# A helical minibinder on an HNH nuclease domain

The starting design is a 77-residue minibinder that rests mainly through its second and third helices on an HNH nuclease domain-containing protein from Clostridiaceae. All structures and binding effects described here come from computer modelling, not from measurement.

Target sequence: MWDKKSQRRYVYMRDEGICRFCGRKLLFKQVTLDHYLPKSRGGTNDIFNLACSCKKCNKYKRDEIPLDYKDSILELFKRAVIDGYITTSHMKMKKDELIELTDKVHRIEDMNKHIVFQSHTHRIYLKDNMIHKIVRVNTKG

Starting design: MSLEEEFDKELKEAKKRGDTPRVAILRLIKAIFTTVKKKDRKKGLERMERFLKRRGISKKEIDEAIKEFKERYKRFR

Folding the sequences together gives this model.
Amino acid sequence: MWDKKSQRRYVYMRDEGICRFCGRKLLFKQVTLDHYLPKSRGGTNDIFNLACSCKKCNKYKRDEIPLDYKDSILELFKRAVIDGYITTSHMKMKKDELIELTDKVHRIEDMNKHIVFQSHTHRIYLKDNMIHKIVRVNTKG
Amino acid sequence: MSLEEEFDKELKEAKKRGDTPRVAILRLIKAIFTTVKKKDRKKGLERMERFLKRRGISKKEIDEAIKEFKERYKRFR
């Protein structure tokens, strides 16, 4: 289980102390955690929805949704799996297998209560930084 | 090489040389040219410009990034 100190520390290190929206370099104490998809629009506190941000960008961001939010969320999800911040409740799947599976994700299917990511072969269900269900997509082909 | 792969390469290069404002611009340009319909790209670029200017990125930096991208990747206009 991760707390707010762990979130902030992880995001700072993941984003190398650089504001994702303007490129300004920040000290750890200067970082704010900004939501790609705002909570008012159904965004969660999952780690892939949080960006290292300076105070200026956070102030102007508020409820604005960046055009790159879907691409960024997918990138940061894959990074969080590689970094071990996001794991699975299915303890028998090895980390390398999870990384390979999640690397193929290219679409955000649902953002209503939790996030559903989709590859051509699987749907991946997340809540609170945990992959709790992986379902094979049943398509003819 | 796909357009997305070309964007990812340019993003990596800009990050490596420490041009981090350029990385922020490129992420938005990538979103516009890979996901926004061609007819809506001008509106997308205008929205991107407003977003970036509010955050202290100059019009010159934005215009240079767009121009360089269009010149380098003409087939994706």
């Amino acid at each position: 289980m991760w707390d707010k100190k762990s979130q902030r520390r992880y995001v700072y290190m993941r984003d190398e102390g650089i504001c994702r929206f303007c490129g300004r370099k920040l000290l750890f104490k200067q970082v704010t955690l900004d939501h790609y998809l705002p909570k008012s629009r159904g965004g969660t506190n999952d780690i892939f929805n949080l960006a290292c941000s300076c105070k200026k960008c956070n102030k102007y961001k508020r409820d604005e949704i960046p055009l790159d939010y879907k691409d960024s969320i997918l990138e940061l999800f894959k990074r969080a799996v590689i970094d071990g911040y996001i794991t699975t409740s299915h303890m028998k799947m090895k980390k390398d297998e999870l990384i390979e599976l999640t690397d193929k994700v290219h679409r955000i299917e649902d953002m209503n209560k939790h996030i559903v990511f989709q590859s051509h072969t699987h749907r991946i269900y997340l809540k609170d930084n945990m992959i709790h269900k992986i379902v094979r997509v049943n398509t003819k082909g | 090489m796909s357009l997305e792969e070309e964007f990812d390469k340019e993003l990596k290069e800009a990050k490596k040389r420490g041009d981090t404002p350029r990385v922020a611009i490129l992420r938005l340009i990538k979103a516009i040219f890979t996901t926004v319909k061609k007819k809506d790209r001008k509106k997308g670029l205008e929205r991107m410009e407003r977003f970036l200017k509010r955050r202290g990125i100059s019009k010159k930096e934005i215009d240079e990034a767009i121009k360089e991208f269009k010149e380098r990747y003409k087939r994706f206009r």

Binder helix 2 lies across two target loops, one running from I18 to G23 and the other carrying L67 and D68. Helix 3 covers target F21, C57, Y60 and the stretch from E64 to L67, while helix 1 contributes a salt bridge from K15 to target E16. Each step alters the parent sequence, the best design up to that point, and is judged against it. Substitutions always refer to the binder.

## Helix 3 and the surface around target Y60

Step 1 is G44N/F51N/R55Q. G44 grazes target L67, F51 packs against target F21, E64 and P66, and R55 lies on target C57 and Y60 while pairing with E64. The combination is predicted to destabilize the complex severely, and no reliable pose emerges. Losing an aromatic ring and a charge together is a plausible cause, though their shares cannot be separated.

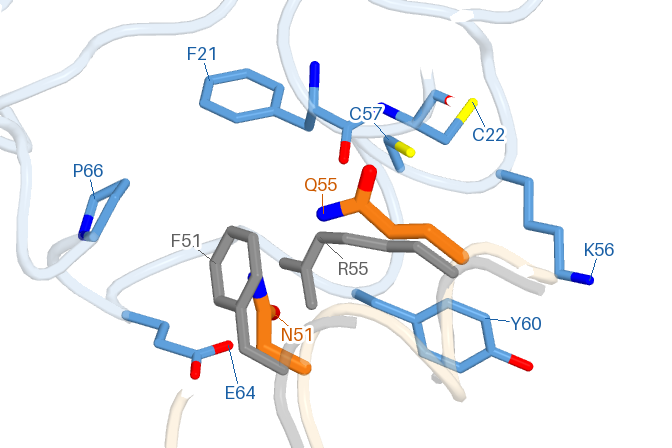
R55Q and F51N overlaid on the parent pose near target F21, Y60 and E64, with old side chains gray, new ones orange and target residues blue. The close-ups each come from a single predicted structure, whose polar contacts are dashed; the description keeps to bonds found in a majority of the models.

Step 2, R27K/R54Y/R55L, replaces three arginines. R27 rests on target R20 and D68, R54 on target Y60, and R55 on target C57, Y60 and E64. Predicted affinity falls sharply, leaving the binder without a dependable placement. Removing two positive charges near target D63 and E64 may contribute.

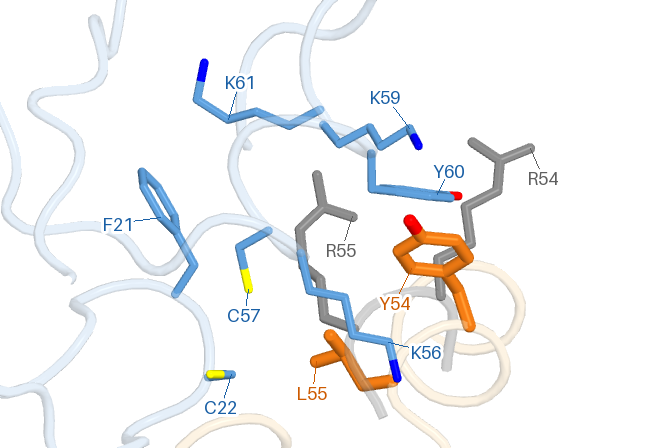
R55L and R54Y near target C57, Y60 and K61.

Step 3 makes the single substitution R54K, where the arginine packs against target Y60. It comes out ahead in the prediction and is carried forward. The lysine keeps the Y60 contact and adds a salt bridge to target D63, while binder R55 exchanges its E64 salt bridge for a hydrogen bond to the Y60 backbone. Lysine's slimmer tip probably lets it reach the carboxylate while its carbon chain stays on the ring.

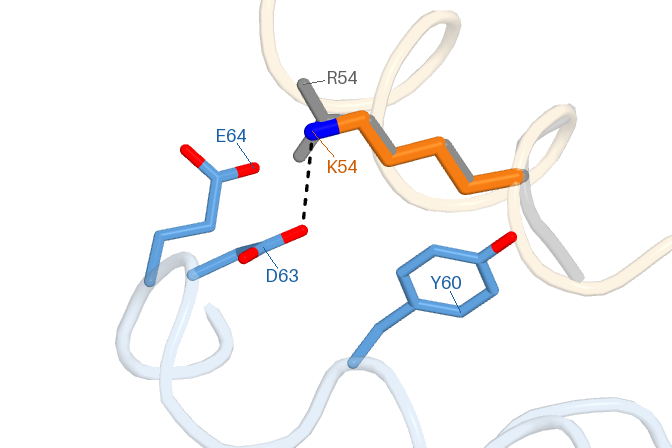
R54K beside target Y60, D63 and E64.

## Helix 2, target L67 and D68, and their surroundings

In step 4, R27E reverses the charge of a residue that touches target D68 and sits close to the like-charged target R20. The change is computed to be highly unfavorable and yields no trustworthy pose. Glutamate might complement R20, but it also brings a negative charge toward D68, which may matter more.

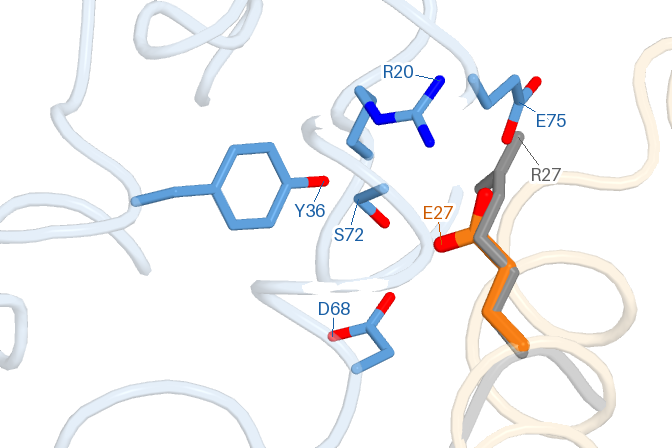
R27E overlaid on the parent pose near target R20 and D68.

Step 5 combines L28D/A31E/K54R. L28 covers target L67 and D68, A31 touches D68, and K54 pairs with target D63. The variant comes out far behind, with no settled binding mode. It puts two acids beside D68 and undoes step 3, and either could be costly.

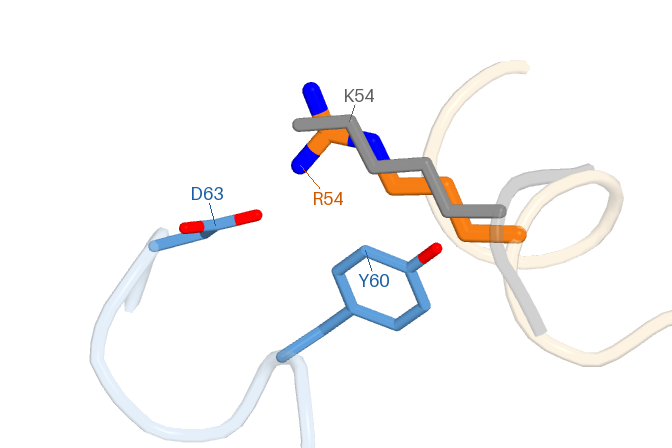
K54R overlaid on the parent pose beside target Y60 and D63.

Step 6 tries A31L/L52I/I57A. A31 meets target D68, L52 brushes target F21, and I57, in a binder loop, packs against target C22. Predicted affinity drops steeply and the placement becomes uncertain. Crowding at position 31 and lost packing at 57 are both possible explanations.

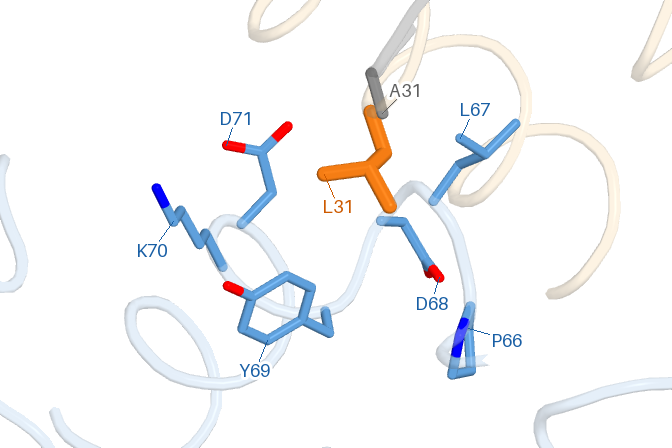
A31L overlaid on the parent pose near target L67 and D68.

Step 7, K12E, alters a helix 1 residue with no persistent target contact. It is predicted to destabilize the complex greatly, and the model finds no convincing pose. The contacts do not explain this result.

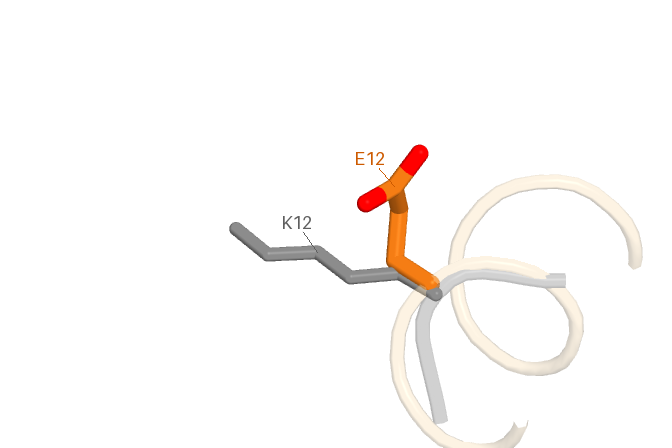
K12E, with no target residue near enough to be drawn.

Step 8 is L28T, at the leucine lying over target L67 and D68. It is computed to be strongly unfavorable, with no reliable arrangement of the two proteins. Threonine is short and a poorer helix former, so it probably cannot cover L67 as leucine does.

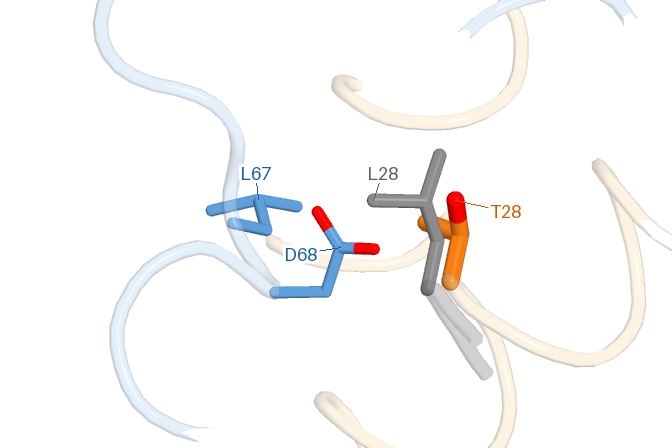
L28T beside target L67 and D68.

Step 9 makes A31T, one helical turn along, where alanine touches target D68. This variant falls far behind in the prediction and also lacks a credible pose. The added hydroxyl may be poorly accommodated next to the nonpolar side chain of target L67.

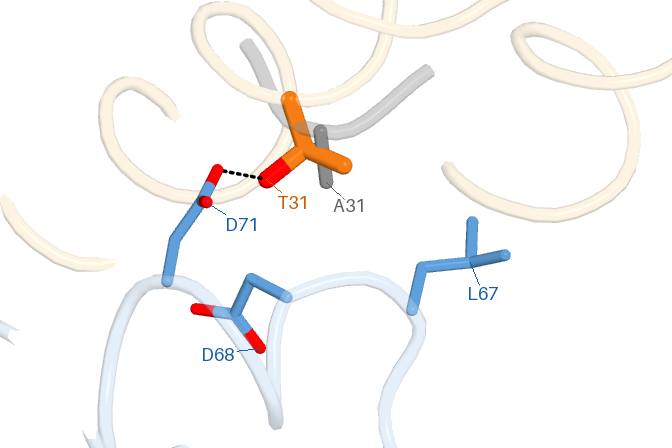
A31T near target L67, D68 and D71.

Step 10 is R27K/R47M/K54R. R27 touches target R20 and D68, and K54 touches target Y60 and D63. In the parent sequence, R47 pairs with target E64, hydrogen-bonds to the I65 backbone and packs against L67. Predicted affinity falls a long way, and the pose is unresolved. Methionine can make neither polar bond of R47, but the other substitutions may share the blame.

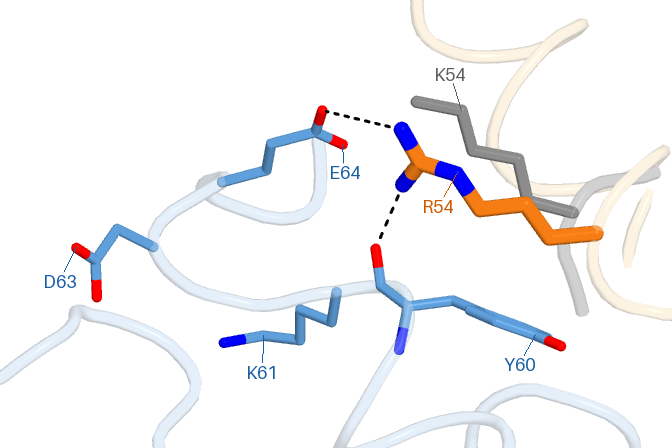
K54R near target Y60, D63 and E64.

## The target loop from I18 to G23

Step 11 brings together P21K/A24L/R55N. P21 skims target C22 and G23, A24 sits against target F21 and C22, and R55 packs on target C57 while bonding to the Y60 backbone. The set is computed to be very unfavorable. With no dependable structure, the effect cannot be traced to one position.

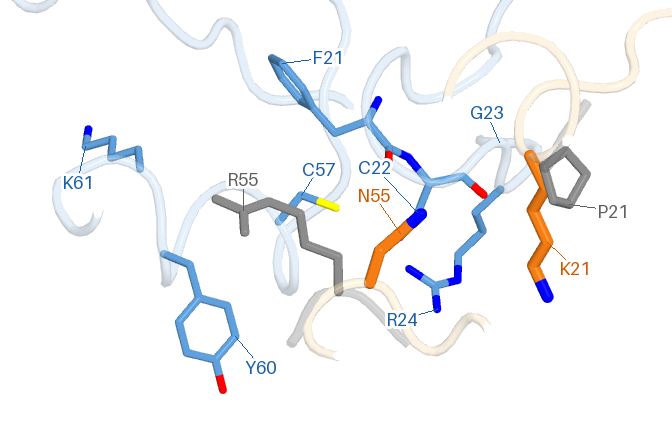
R55N and P21K overlaid on the parent pose near target C22, G23, C57 and Y60.

Step 12 takes R55N alone, replacing the same contacts with target C57 and Y60. It too is predicted to destabilize the complex severely and gives no firm pose. This substitution is therefore sufficient for a large loss, probably because asparagine lacks arginine's reach and charge.

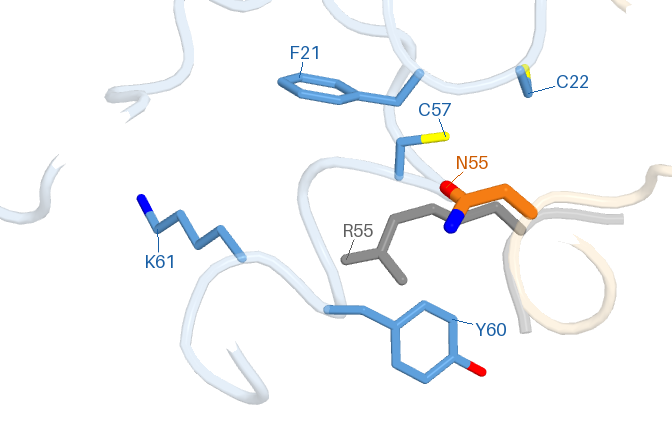
R55N overlaid on the parent pose near target C57 and Y60.

Step 13, L52F, enlarges a residue that only brushes target F21. The variant comes out far behind. The new ring merely grazes target F21 and C22, and other contacts shift. Binder V36 gains target L67 as L28 and R47 lose it, F51 moves from target E64 to Y60, and R55 reaches target C22. The extra bulk seems to disturb how the helices sit.

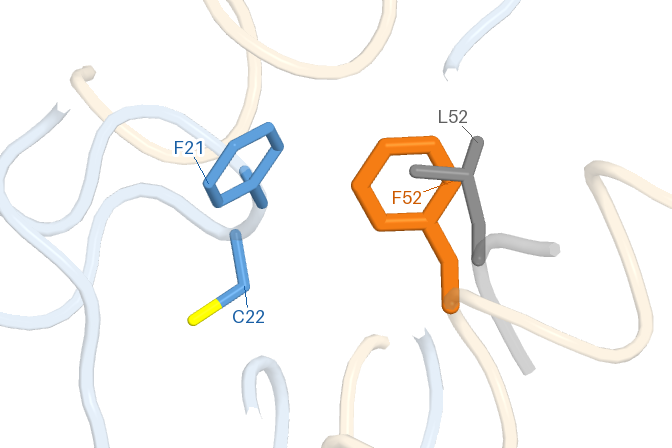
L52F beside target F21 and C22.

Step 14 is K15L/A24V/L28E. K15 pairs with target E16, A24 touches target F21 and C22, and L28 covers target L67 and D68. Predicted affinity falls heavily. L15 makes no lasting contact, V24 keeps alanine's partners, and binder R55 replaces F51 against target F21. E28 packs on target P66 and bonds to the L67 backbone, but lies near the like-charged D68, a likely penalty.

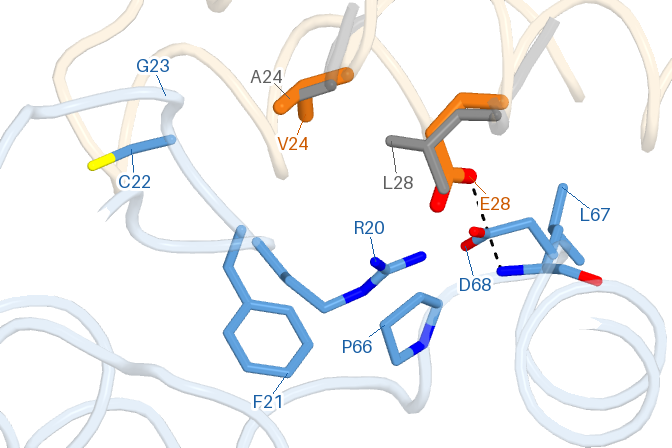
A24V and L28E near target F21, C22, L67 and D68.

Step 15 introduces T20Y/L28D/M48L. T20 packs against target I18 and G23 and hydrogen-bonds to the G23 backbone, L28 lies on target L67 and D68, and M48 grazes L67. The result is computed to be strongly unfavorable. Y20 keeps the packing without the hydrogen bond, and L48 still only grazes L67. Binder K15 switches from target E16 to E75, R47 loses its backbone bond, and R55 again displaces F51 from target F21. D28 touches L67 but sits close to D68, so repulsion is again a suspect.

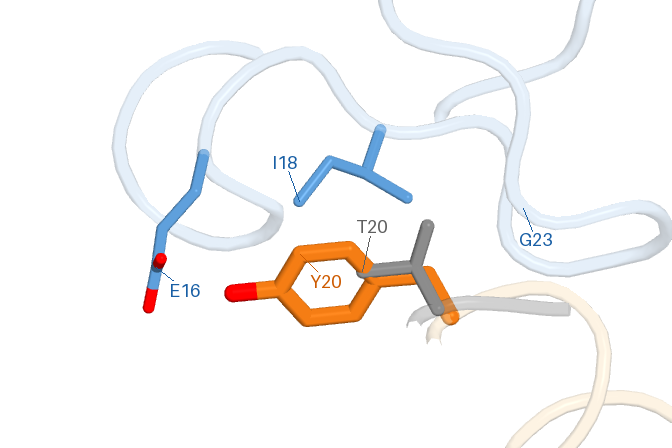
T20Y near target E16, I18 and G23.

## The helix 2 and helix 3 faces together

Step 16, K54I, replaces the lysine that lies on target Y60 and pairs with D63. Predicted affinity drops sharply, and no reliable pose remains. Isoleucine cannot form the salt bridge, but the original arginine held a pose without it, so length and positive charge probably matter more generally here.

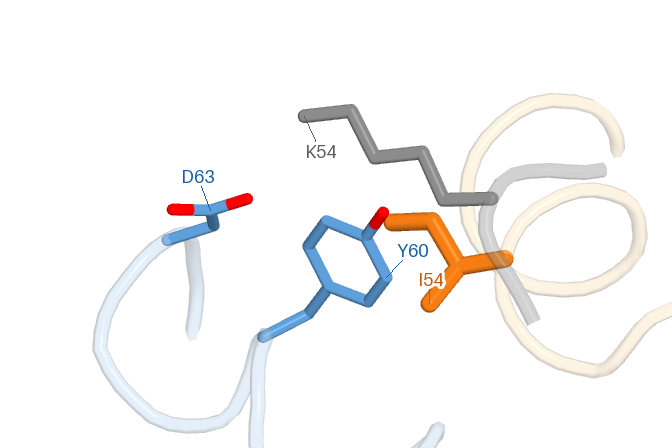
K54I overlaid on the parent pose beside target Y60 and D63.

Step 17 is R27M/I32L/F51K. R27 contacts target R20 and D68, I32 contacts target L67, and F51 rests on target F21 and P66. The variant comes out far behind, without a well-defined placement. Swapping a well-packed ring for a charge could be damaging, although that substitution is not tested alone.

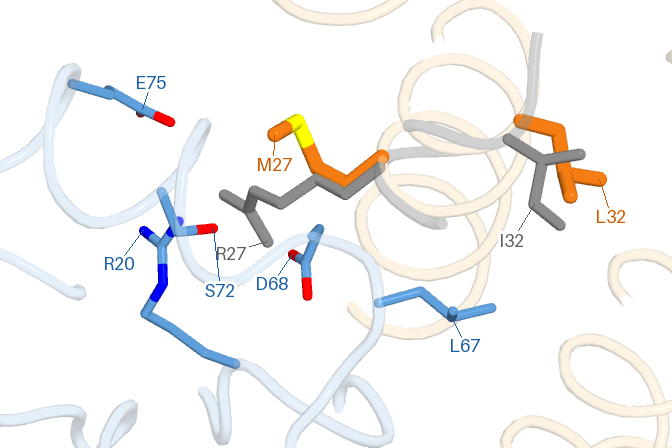
R27M and I32L overlaid on the parent pose near target R20, L67 and D68.

Step 18 combines T20Y/L28H/A31V along helix 2. T20 meets target I18 and G23, L28 meets target L67 and D68, and A31 meets D68. The set is predicted to stabilize the complex, and all three substitutions enter the parent sequence. Y20 packs on I18 and G23 without threonine's hydrogen bond, H28 retains L67, and V31 touches both L67 and D68. Binder R27 gains a hydrogen bond to the target R20 backbone, R47 packs against target E64, and R50 pairs with E64. Binder K15 loses target E16, and A24 loses target F21.

No single substitution can take the credit, and T20Y also appears in step 15. Valine is about the size of the threonine in step 9 but has no hydroxyl, which suggests that position 31 suits a compact nonpolar group.

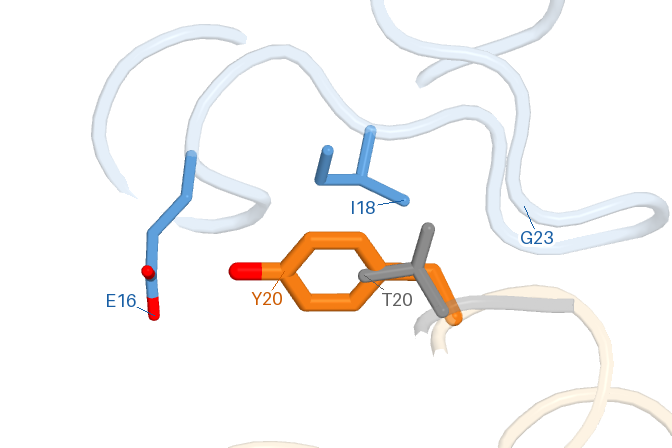
T20Y beside target E16, I18 and G23.

Step 19 is K16E/A24V/S58D. K16 and S58 have no persistent target contacts, and A24 now packs against target C22. Predicted affinity is essentially unchanged, so the parent sequence stays. Both acids remain clear of the target, V24 touches target F21 as well as C22, and binder R27 gains a salt bridge to target D68. Valine thus appears tolerated at 24, but the added contacts bring no net benefit in this combination.

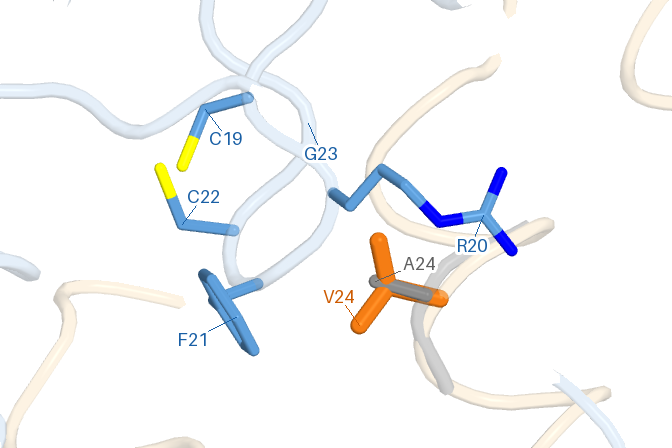
A24V near target F21, C22 and G23.

## The whole interface

The best design is that of step 18, carrying T20Y/L28H/A31V/R54K. It comes out far ahead of the start in the prediction, and its interface is modelled with confidence.

Final design: MSLEEEFDKELKEAKKRGDYPRVAILRHIKVIFTTVKKKDRKKGLERMERFLKKRGISKKEIDEAIKEFKERYKRFR

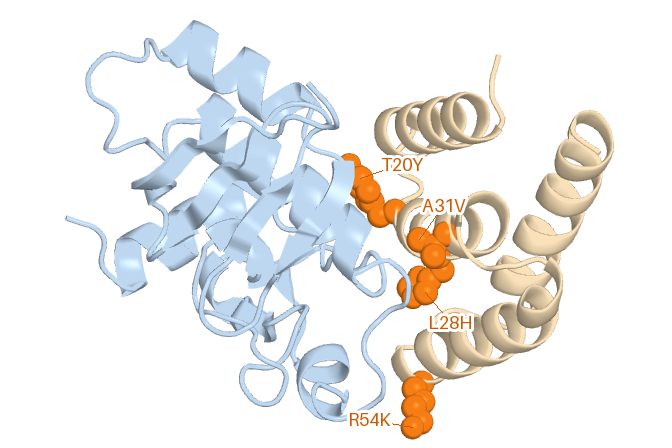
The final complex, with the target pale blue, the binder pale orange and side chains that differ from the start as orange spheres.

On helix 3, the predictions favor long, positively charged side chains facing the target's Y60 to I65 stretch. Single substitutions support lysine at 54, spanning target Y60 and D63, and arginine at 55, against target C57 and the Y60 backbone. Binder R47 and R50 pair with target E64, while F51 on target F21 and P66 and I57 on target C22 supply nonpolar packing, though none of these is tested alone.

On helix 2, the predictions favor keeping R27 between target R20 and D68, and covering target L67 with histidine or leucine at 28, a compact nonpolar residue at 31 and isoleucine at 32. Alanine or valine fits at 24, and tyrosine at 20 lies over target I18 and G23 in the best combination. They disfavor acids near target D68, threonine at 28 or 31, isoleucine at 54, asparagine at 55 and phenylalanine at 52. The large predicted loss from K12E cautions that a position away from the interface is not necessarily free to change.